Student: What is the target?

Tutor: An AMP-binding protein from Cupriavidus necator, or possibly one domain of it.

Student: These are the target and our starting 63-residue minibinder.

Target: MPRLTRHYAHWPAGVPHTLEADDSHLFLHLEQTAAAMPDKPAVDYYGRLTTFRQVHAEALALAGYLQQRLDVRRGDRVLLMMQNCPQFFMAFYAVLRCDAAVVAMNPMSTSEEIAYYAADSGARVLITTQDMLARVQGLLDEGRLSGCVVGAAGDFAGTPEQVPYLDIPDFVRAPRAIPERAGVHDFAAALAAGIAPGPMRARGAILPWSAIRRAPPAGPRAPC

Binder: GFEEKLEKAADIVDELEAEYPDGIRVWLIIIELDGEYTFILKVEDADGRTMLVYVDGDIIYLN

Predicted complex (target, then binder):
């Protein structure tokens, strides 16, 4: 076992003394990238490119929607259950932009597991895709979730007509089947609503672990 | 608290280093709101594959 596993407040002087010194937040890094390289592809999903400008703008719109239509507040937790797709990244950053925390769910989670993690985390909002909605519907009906945002993976993918040379999975090719009912919010409609989020208050830092991993103990370290 | 989450992060990194003998690159991502901390480890393996590990949660894979 490394000798460096406990009481990290005594780390070497190279460890930052305050988080404000870096003022780096993961959403702000997305924002900086979109400003510097707006037209650069961030995601290639079955032949459809989504740029950094698009990811940033859509994450903002989703964040605004979560706050104003789903009452997501600072300090809340939001369940995120979907396979890797462009909507995953947009939702991940949107939740962070709300000053909320992501509770990542295994896409294979059962209704019972979803209910457990919602109760355990206090989360009442779930972001998912239409292929998983059947497992969520009962939780909405019972009031165990107050709402869910449901995406169709194909909304951000190439179509079989556009990319006939690609083997597009069935869940991506599936036609849109997002019902219009209480508690179910269409991901694409949420983006299109154009609702701006309120100001961020969370602060952050991104630190190379090599800068945190210390040399063997030599004496008192600078306070963190 | 901050120190407890850092200790948990270090334990996770030790386990990941043992699981990936070809080496990993790791960053600690810290998000703070009103004195509460969320720690996320960004981990890149030798092949350049990236994942995010919530210190108190599940792994999120990124490419």
């Amino acid at each position: 076992m490394p000798r460096l596993t406990r009481h990290y407040a005594h780390w070497p002087a190279g460890v930052p003394h305050t988080l404000e010194a870096d003022d780096s937040h993961l959403f702000l890094h997305l924002e900086q990238t979109a400003a510097a390289m707006p037209d650069k592809p961030a995601v290639d999903y079955y032949g459809r490119l989504t740029t950094f400008r698009q990811v940033h703008a859509e994450a903002l719109a989703l964040a605004g929607y979560l706050q104003q239509r789903l009452d997501v507040r600072r300090g809340d937790r939001v369940l995120l259950m979907m396979q890797n797709c462009p909507q995953f990244f947009m939702a991940f950053y949107a939740v962070l932009r709300c000053d909320a925390a992501v509770v990542a769910m295994n896409p294979m989670s059962t209704s019972e597991e979803i209910a457990y993690y919602a109760a355990d985390s206090g989360a009442r909002v779930l972001i998912t895709t239409q292929d998983m909605l059947a497992r969520v519907q009962g939780l909405l009906d019972e009031g165990r979730l107050s709402g869910c945002v449901v995406g169709a993976a194909g909304d951000f993918a190439g179509t079989p007509e556009q990319v006939p040379y690609l083997d597009i999975p069935d869940f991506v090719r599936a036609p849109r089947a997002i019902p219009e009912r209480a508690g179910v919010h269409d991901f694409a409609a949420a983006l299109a609503a154009g609702i701006a989020p309120g100001p961020m208050r969370a602060r952050g830092a991104i630190l190379p672990w090599s800068a945190i991993r210390r040399a063997p103990p030599a004496g008192p370290r600078a306070p963190c | 608290g901050f120190e407890e989450k850092l200790e948990k992060a270090a334990d996770i990194v030790d386990e990941l280093e043992a699981e990936y003998p070809d080496g990993i690159r790791v960053w600690l991502i810290i998000i703070e709101l009103d004195g509460e901390y969320t720690f996320i480890l960004k981990v890149e393996d030798a092949d350049g594959r990236t994942m995010l590990v919530y210190v108190d949660g599940d792994i999120i894979y990124l490419n």

Where is the site?

Tutor: The binder's first strand pairs with the target's backbone from R203 to W209. Its first helix packs against target W209, and other binder side chains reach a hydrophobic patch around target F92 and L96. All structures and binding effects here are predictions and may be mistaken.

Student: What happens with Y54P and D58E in the binder?

Tutor: Predicted affinity increases. In the third strand, Y54 touches target F92, while the compact proline also reaches V102 and A104. In the second helix, D58 only grazes target A104, whereas the longer E58 hydrogen-bonds to Y117 and makes a backbone bond with A104. Binder I40 also gains target F92 and L96, though binder L33 and L62 lose D99 and F89, respectively. Either change could be responsible, and both enter the parent sequence.

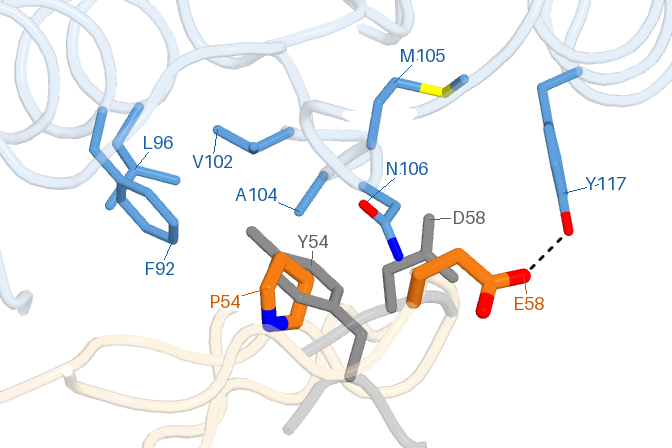
Y54P and D58E near target F92, V102, A104 and Y117, with old side chains gray, new ones orange and target residues blue. Throughout, dashed lines are the polar contacts of just the one model drawn; the text follows the consensus of the predictions, so the two can differ.

Student: And I31N with I40M?

Tutor: Predicted affinity decreases sharply, and the binder has no reliable placement. First-strand I31 packs against target H25 and L96, and second-strand I40 against F92 and L96. Polar asparagine or flexible methionine may suit this greasy patch poorly. The parent sequence stands.

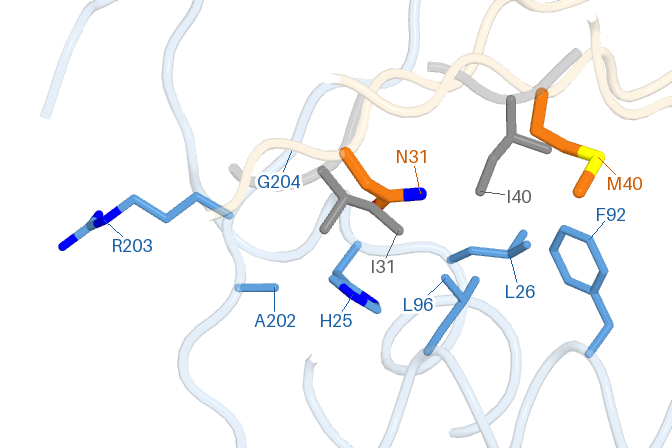
I31N and I40M beside target H25, F92 and L96.

Student: What does D34M do?

Tutor: It causes a large decrease in predicted affinity. Loop residue D34 forms a salt bridge with target R201, which neutral methionine cannot do. That may contribute, although with the binding mode now uncertain, the cause is too.

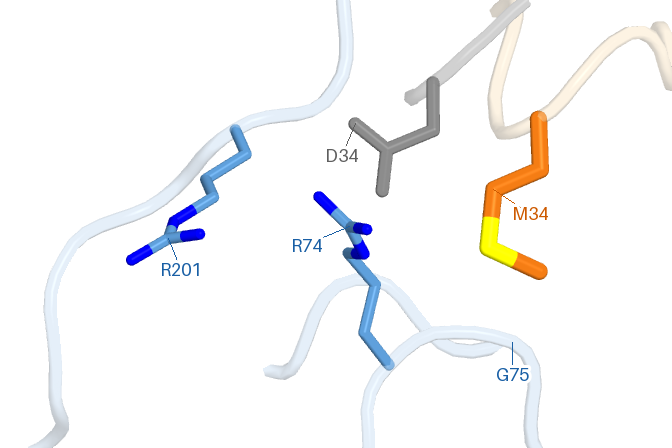
D34M near target R74, G75 and R201.

Student: Suppose we combine L33I and D34E?

Tutor: Again predicted affinity decreases steeply, with no dependable complex. L33, in the first strand, rests against target R74, R201 and A202. Hydrophobicity and charge are preserved, so isoleucine's earlier branching or glutamate's extra length may be at fault.

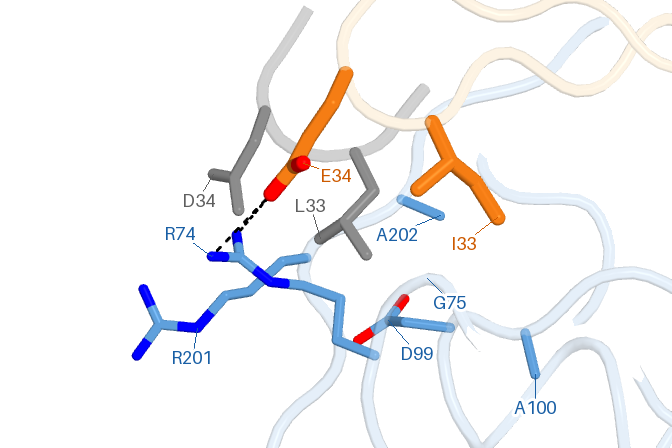
L33I and D34E with target R74, R201 and A202.

Student: How about E17L?

Tutor: Predicted affinity is essentially unchanged. E17, in the first helix, only brushes target R213, and leucine finds no lasting contact. The position seems peripheral, and the parent sequence keeps glutamate.

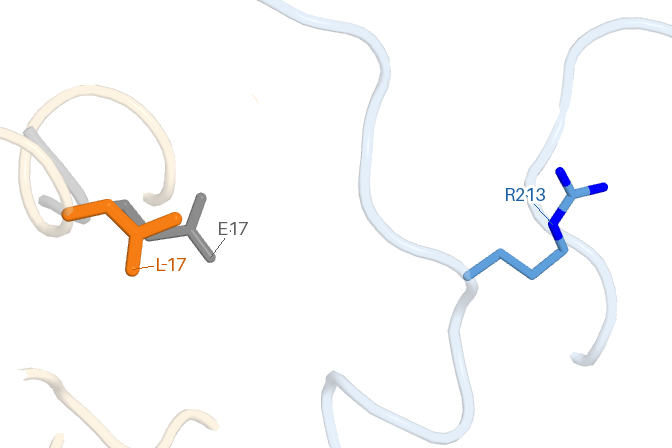
E17L near target R213.

Student: What about reverting with E58D?

Tutor: Predicted affinity decreases greatly, leaving the placement unresolved. Aspartate has the same charge but is a carbon shorter, so it may fail to reproduce E58's bonds to target Y117 and A104. The starting design docks with D58 and Y54, so this preference may depend on having P54.

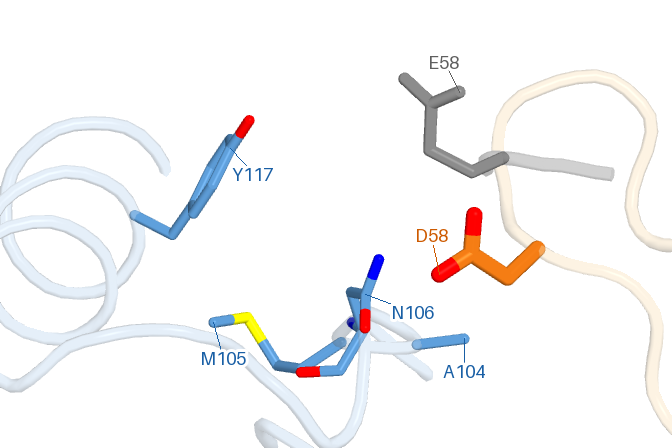
E58D beside target A104 and Y117.

Student: How does Y37E fare?

Tutor: There is a steep decrease in predicted affinity, and no convincing complex. Second-strand Y37 lies against target L19. Trading its ring for a charge probably removes useful hydrophobic cover.

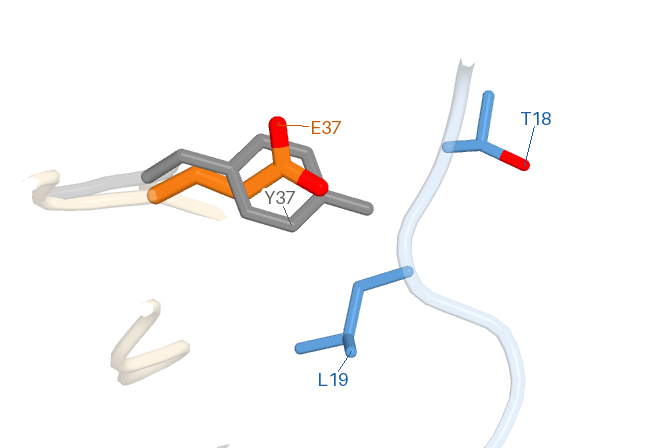
Y37E near target T18 and L19, with the variant laid onto the earlier design's pose.

Student: And F2Y?

Tutor: Predicted affinity decreases heavily, with the docking left in doubt. F2, in the first helix, packs against target H17 and L19. The added hydroxyl might be crowded or poorly solvated, but the contacts don't explain so large an effect.

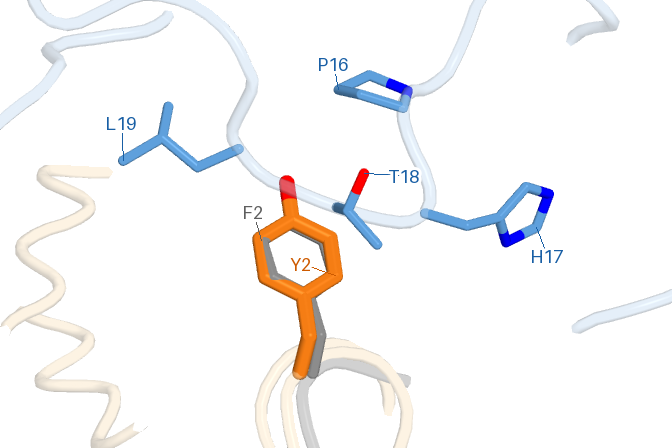
F2Y near target H17 and L19, with the variant overlaid on the earlier pose.

Student: What comes of L28I plus I60H?

Tutor: This candidate's predicted affinity decreases sharply, and it finds no settled position. L28 makes a backbone bond with target L207 and packs against W209 and I212. I60, in the second helix, touches target F88 and A104. Altered branching or a more polar histidine could each disturb nonpolar packing.

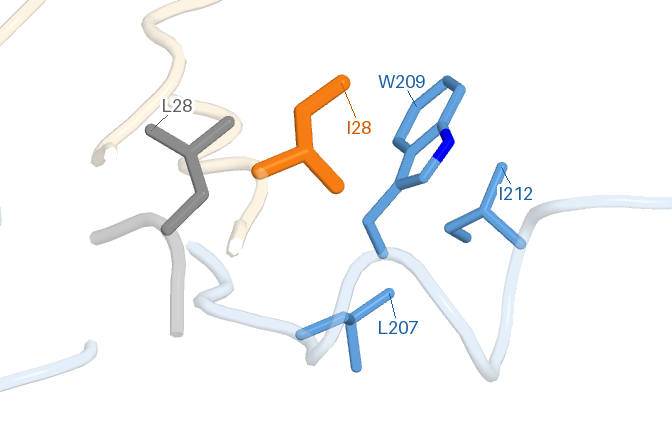
L28I among target L207, W209 and I212.

Student: What about V26P and L33D?

Tutor: Predicted affinity decreases drastically, without a trustworthy pose. V26 packs against target W209 and hydrogen-bonds to its backbone. Proline lacks an amide hydrogen and may disrupt this strand pairing, while aspartate removes leucine's nonpolar surface. Either could do the damage.

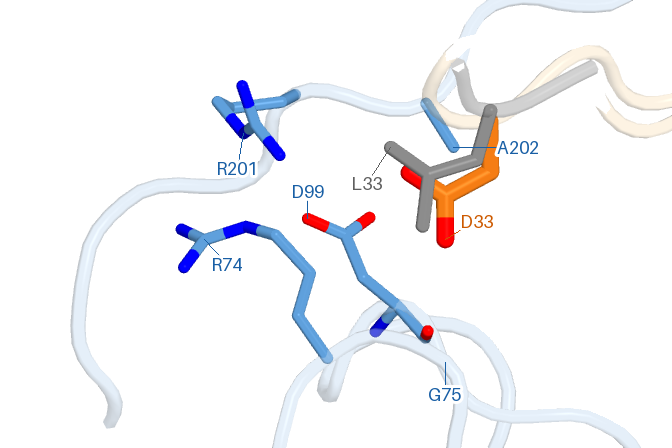
L33D near target R74, D99 and R201, with the variant superimposed on the earlier pose.

Student: And L33D with L52F?

Tutor: The decrease in predicted affinity is large here too, and the binding mode unclear. Third-strand L52 fits against target L26, F89 and F92, where phenylalanine may be too bulky. L33D could also account for the result alone.

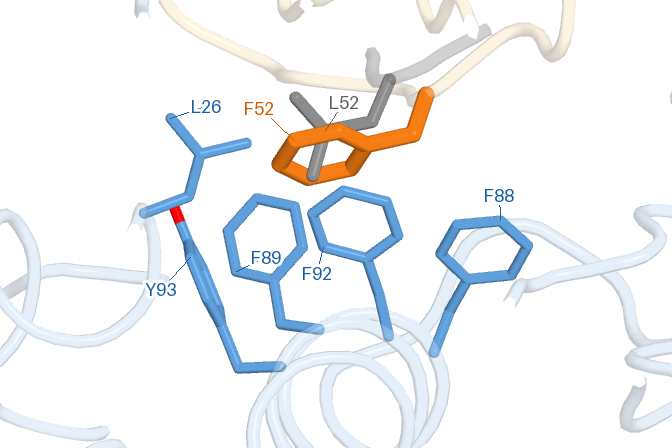
L52F among target L26, F89 and F92.

Student: How do D14Y and L33F do together?

Tutor: Predicted affinity decreases severely, and no clear complex emerges. First-helix D14 hardly reaches target H7. L33 is more engaged, so a ring crowding target R74, R201 and A202 is plausible, though tyrosine's role is unknown.

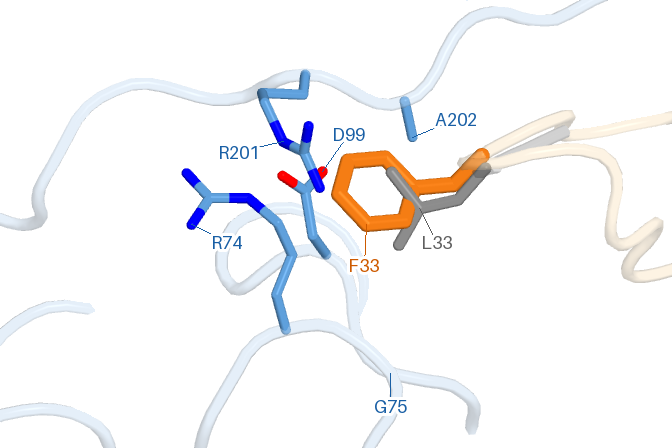
L33F near target R74, R201 and A202, with the variant placed on the earlier pose.

Student: What does I29V give?

Tutor: An increase in predicted affinity, so V29 joins the parent sequence. This first-strand residue touches target L26 and I206 both before and after. Valine keeps the strand-friendly branching with one carbon fewer and may fit more easily, but the contacts don't show why. D34's salt bridge to target R201 disappears, so that bridge alone is unlikely to explain D34M.

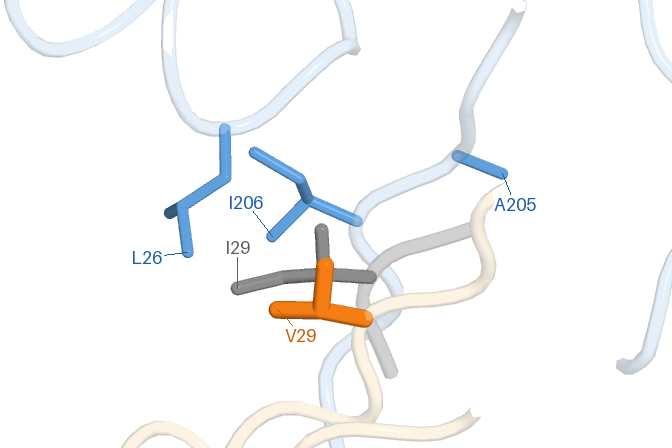
I29V beside target L26 and I206.

Student: And L33E with T50I?

Tutor: Predicted affinity decreases far below that of the parent sequence, with no credible placement. Third-strand T50 just skims target F89, whereas L33 packs against R74, D99, R201 and A202. Despite the arginines, glutamate may lose packing or repel D99. T50I's share is unknown.

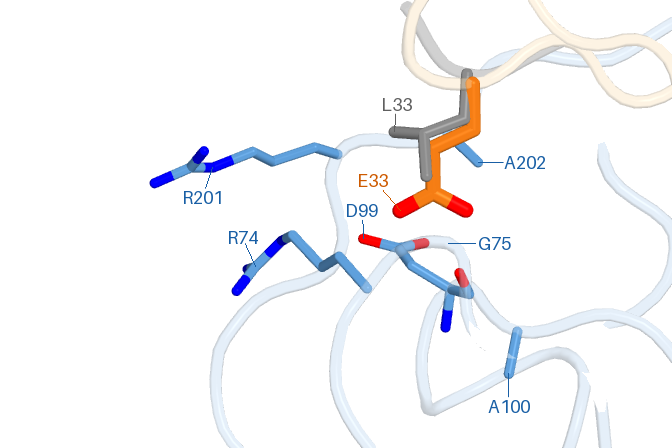
L33E near target R74, D99 and R201, with the variant laid over the earlier pose.

Student: What happens with V26A and E32Q?

Tutor: Predicted affinity decreases sharply, although the binder still docks. A26 retains its backbone bond and packing with target W209, with a smaller side chain. First-strand Q32 keeps target L19 and the backbone bond to R203, but loses glutamate's salt bridge to R203. Binder E58 also loses its backbone bond to target A104, while binder E36 gains a salt bridge to R77. Thinner packing or lost charge could explain the drop.

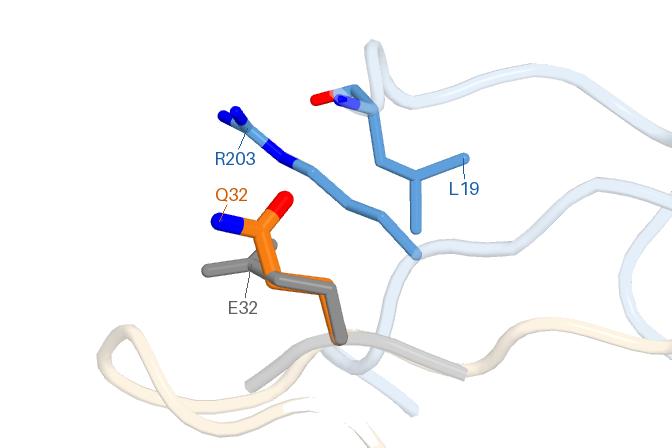
E32Q beside target L19 and R203.

Student: How about F39L and L62N?

Tutor: Predicted affinity increases, and both enter the parent sequence. Second-strand position 39 has no persistent target contact with either residue. L62, in the second helix, touches target N84 and F88, which asparagine gives up, while D34's bridge to target R201 returns. The benefit may be indirect, perhaps through the binder's own packing, and neither change can be credited alone.

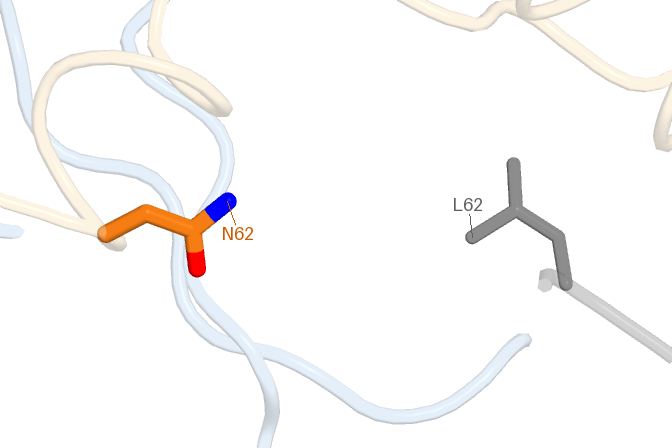
L62N, with the old binder laid onto the new pose and no target residue near enough to draw.

Student: Which candidate is best overall?

Tutor: That one, carrying I29V, F39L, Y54P, D58E and L62N. Its predicted affinity is far above the starting design's, and its interface is modelled with confidence.

Final sequence: GFEEKLEKAADIVDELEAEYPDGIRVWLVIIELDGEYTLILKVEDADGRTMLVPVDGEIIYNN

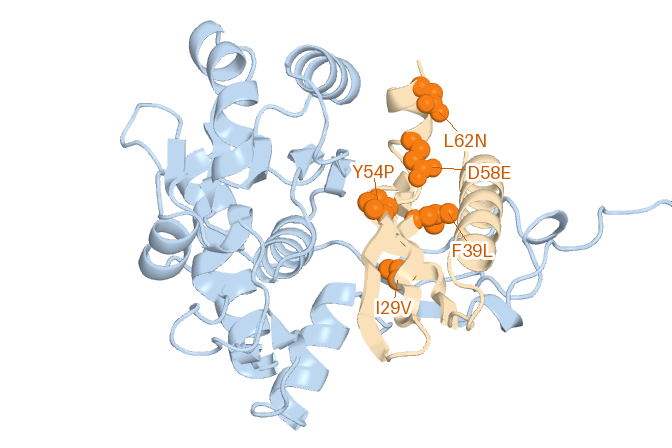
The final complex, with the target pale blue, the binder pale orange and side chains that differ from the start as orange spheres.

Student: So what does this target want from a binder?

Tutor: The predictions favor a strand whose positions 26, 28, 30 and 32 bond to the backbone of target W209, L207, A205 and R203. Hydrophobic binder residues L6, A9, A10, V13, V26, L28 and L41 surround target W209. Compact nonpolar side chains suit the neighboring surface: binder V29 against target L26 and I206, and I31, I40, L52 and P54 around target F92 and L96.

They also favor keeping the binder's aromatic F2 and Y37, which finally rest on target V15 and L4, and its acidic D34 and E32 near target R201 and R203. Glutamate is preferred to aspartate at 58 alongside P54, although its bonds are not evident in the final model. Leucine is the safest choice at 33, though every replacement comes with a second change.

The predictions argue against proline in the pairing strand, polar or bulkier groups at tight hydrophobic contacts, and assuming that a conservative change is harmless.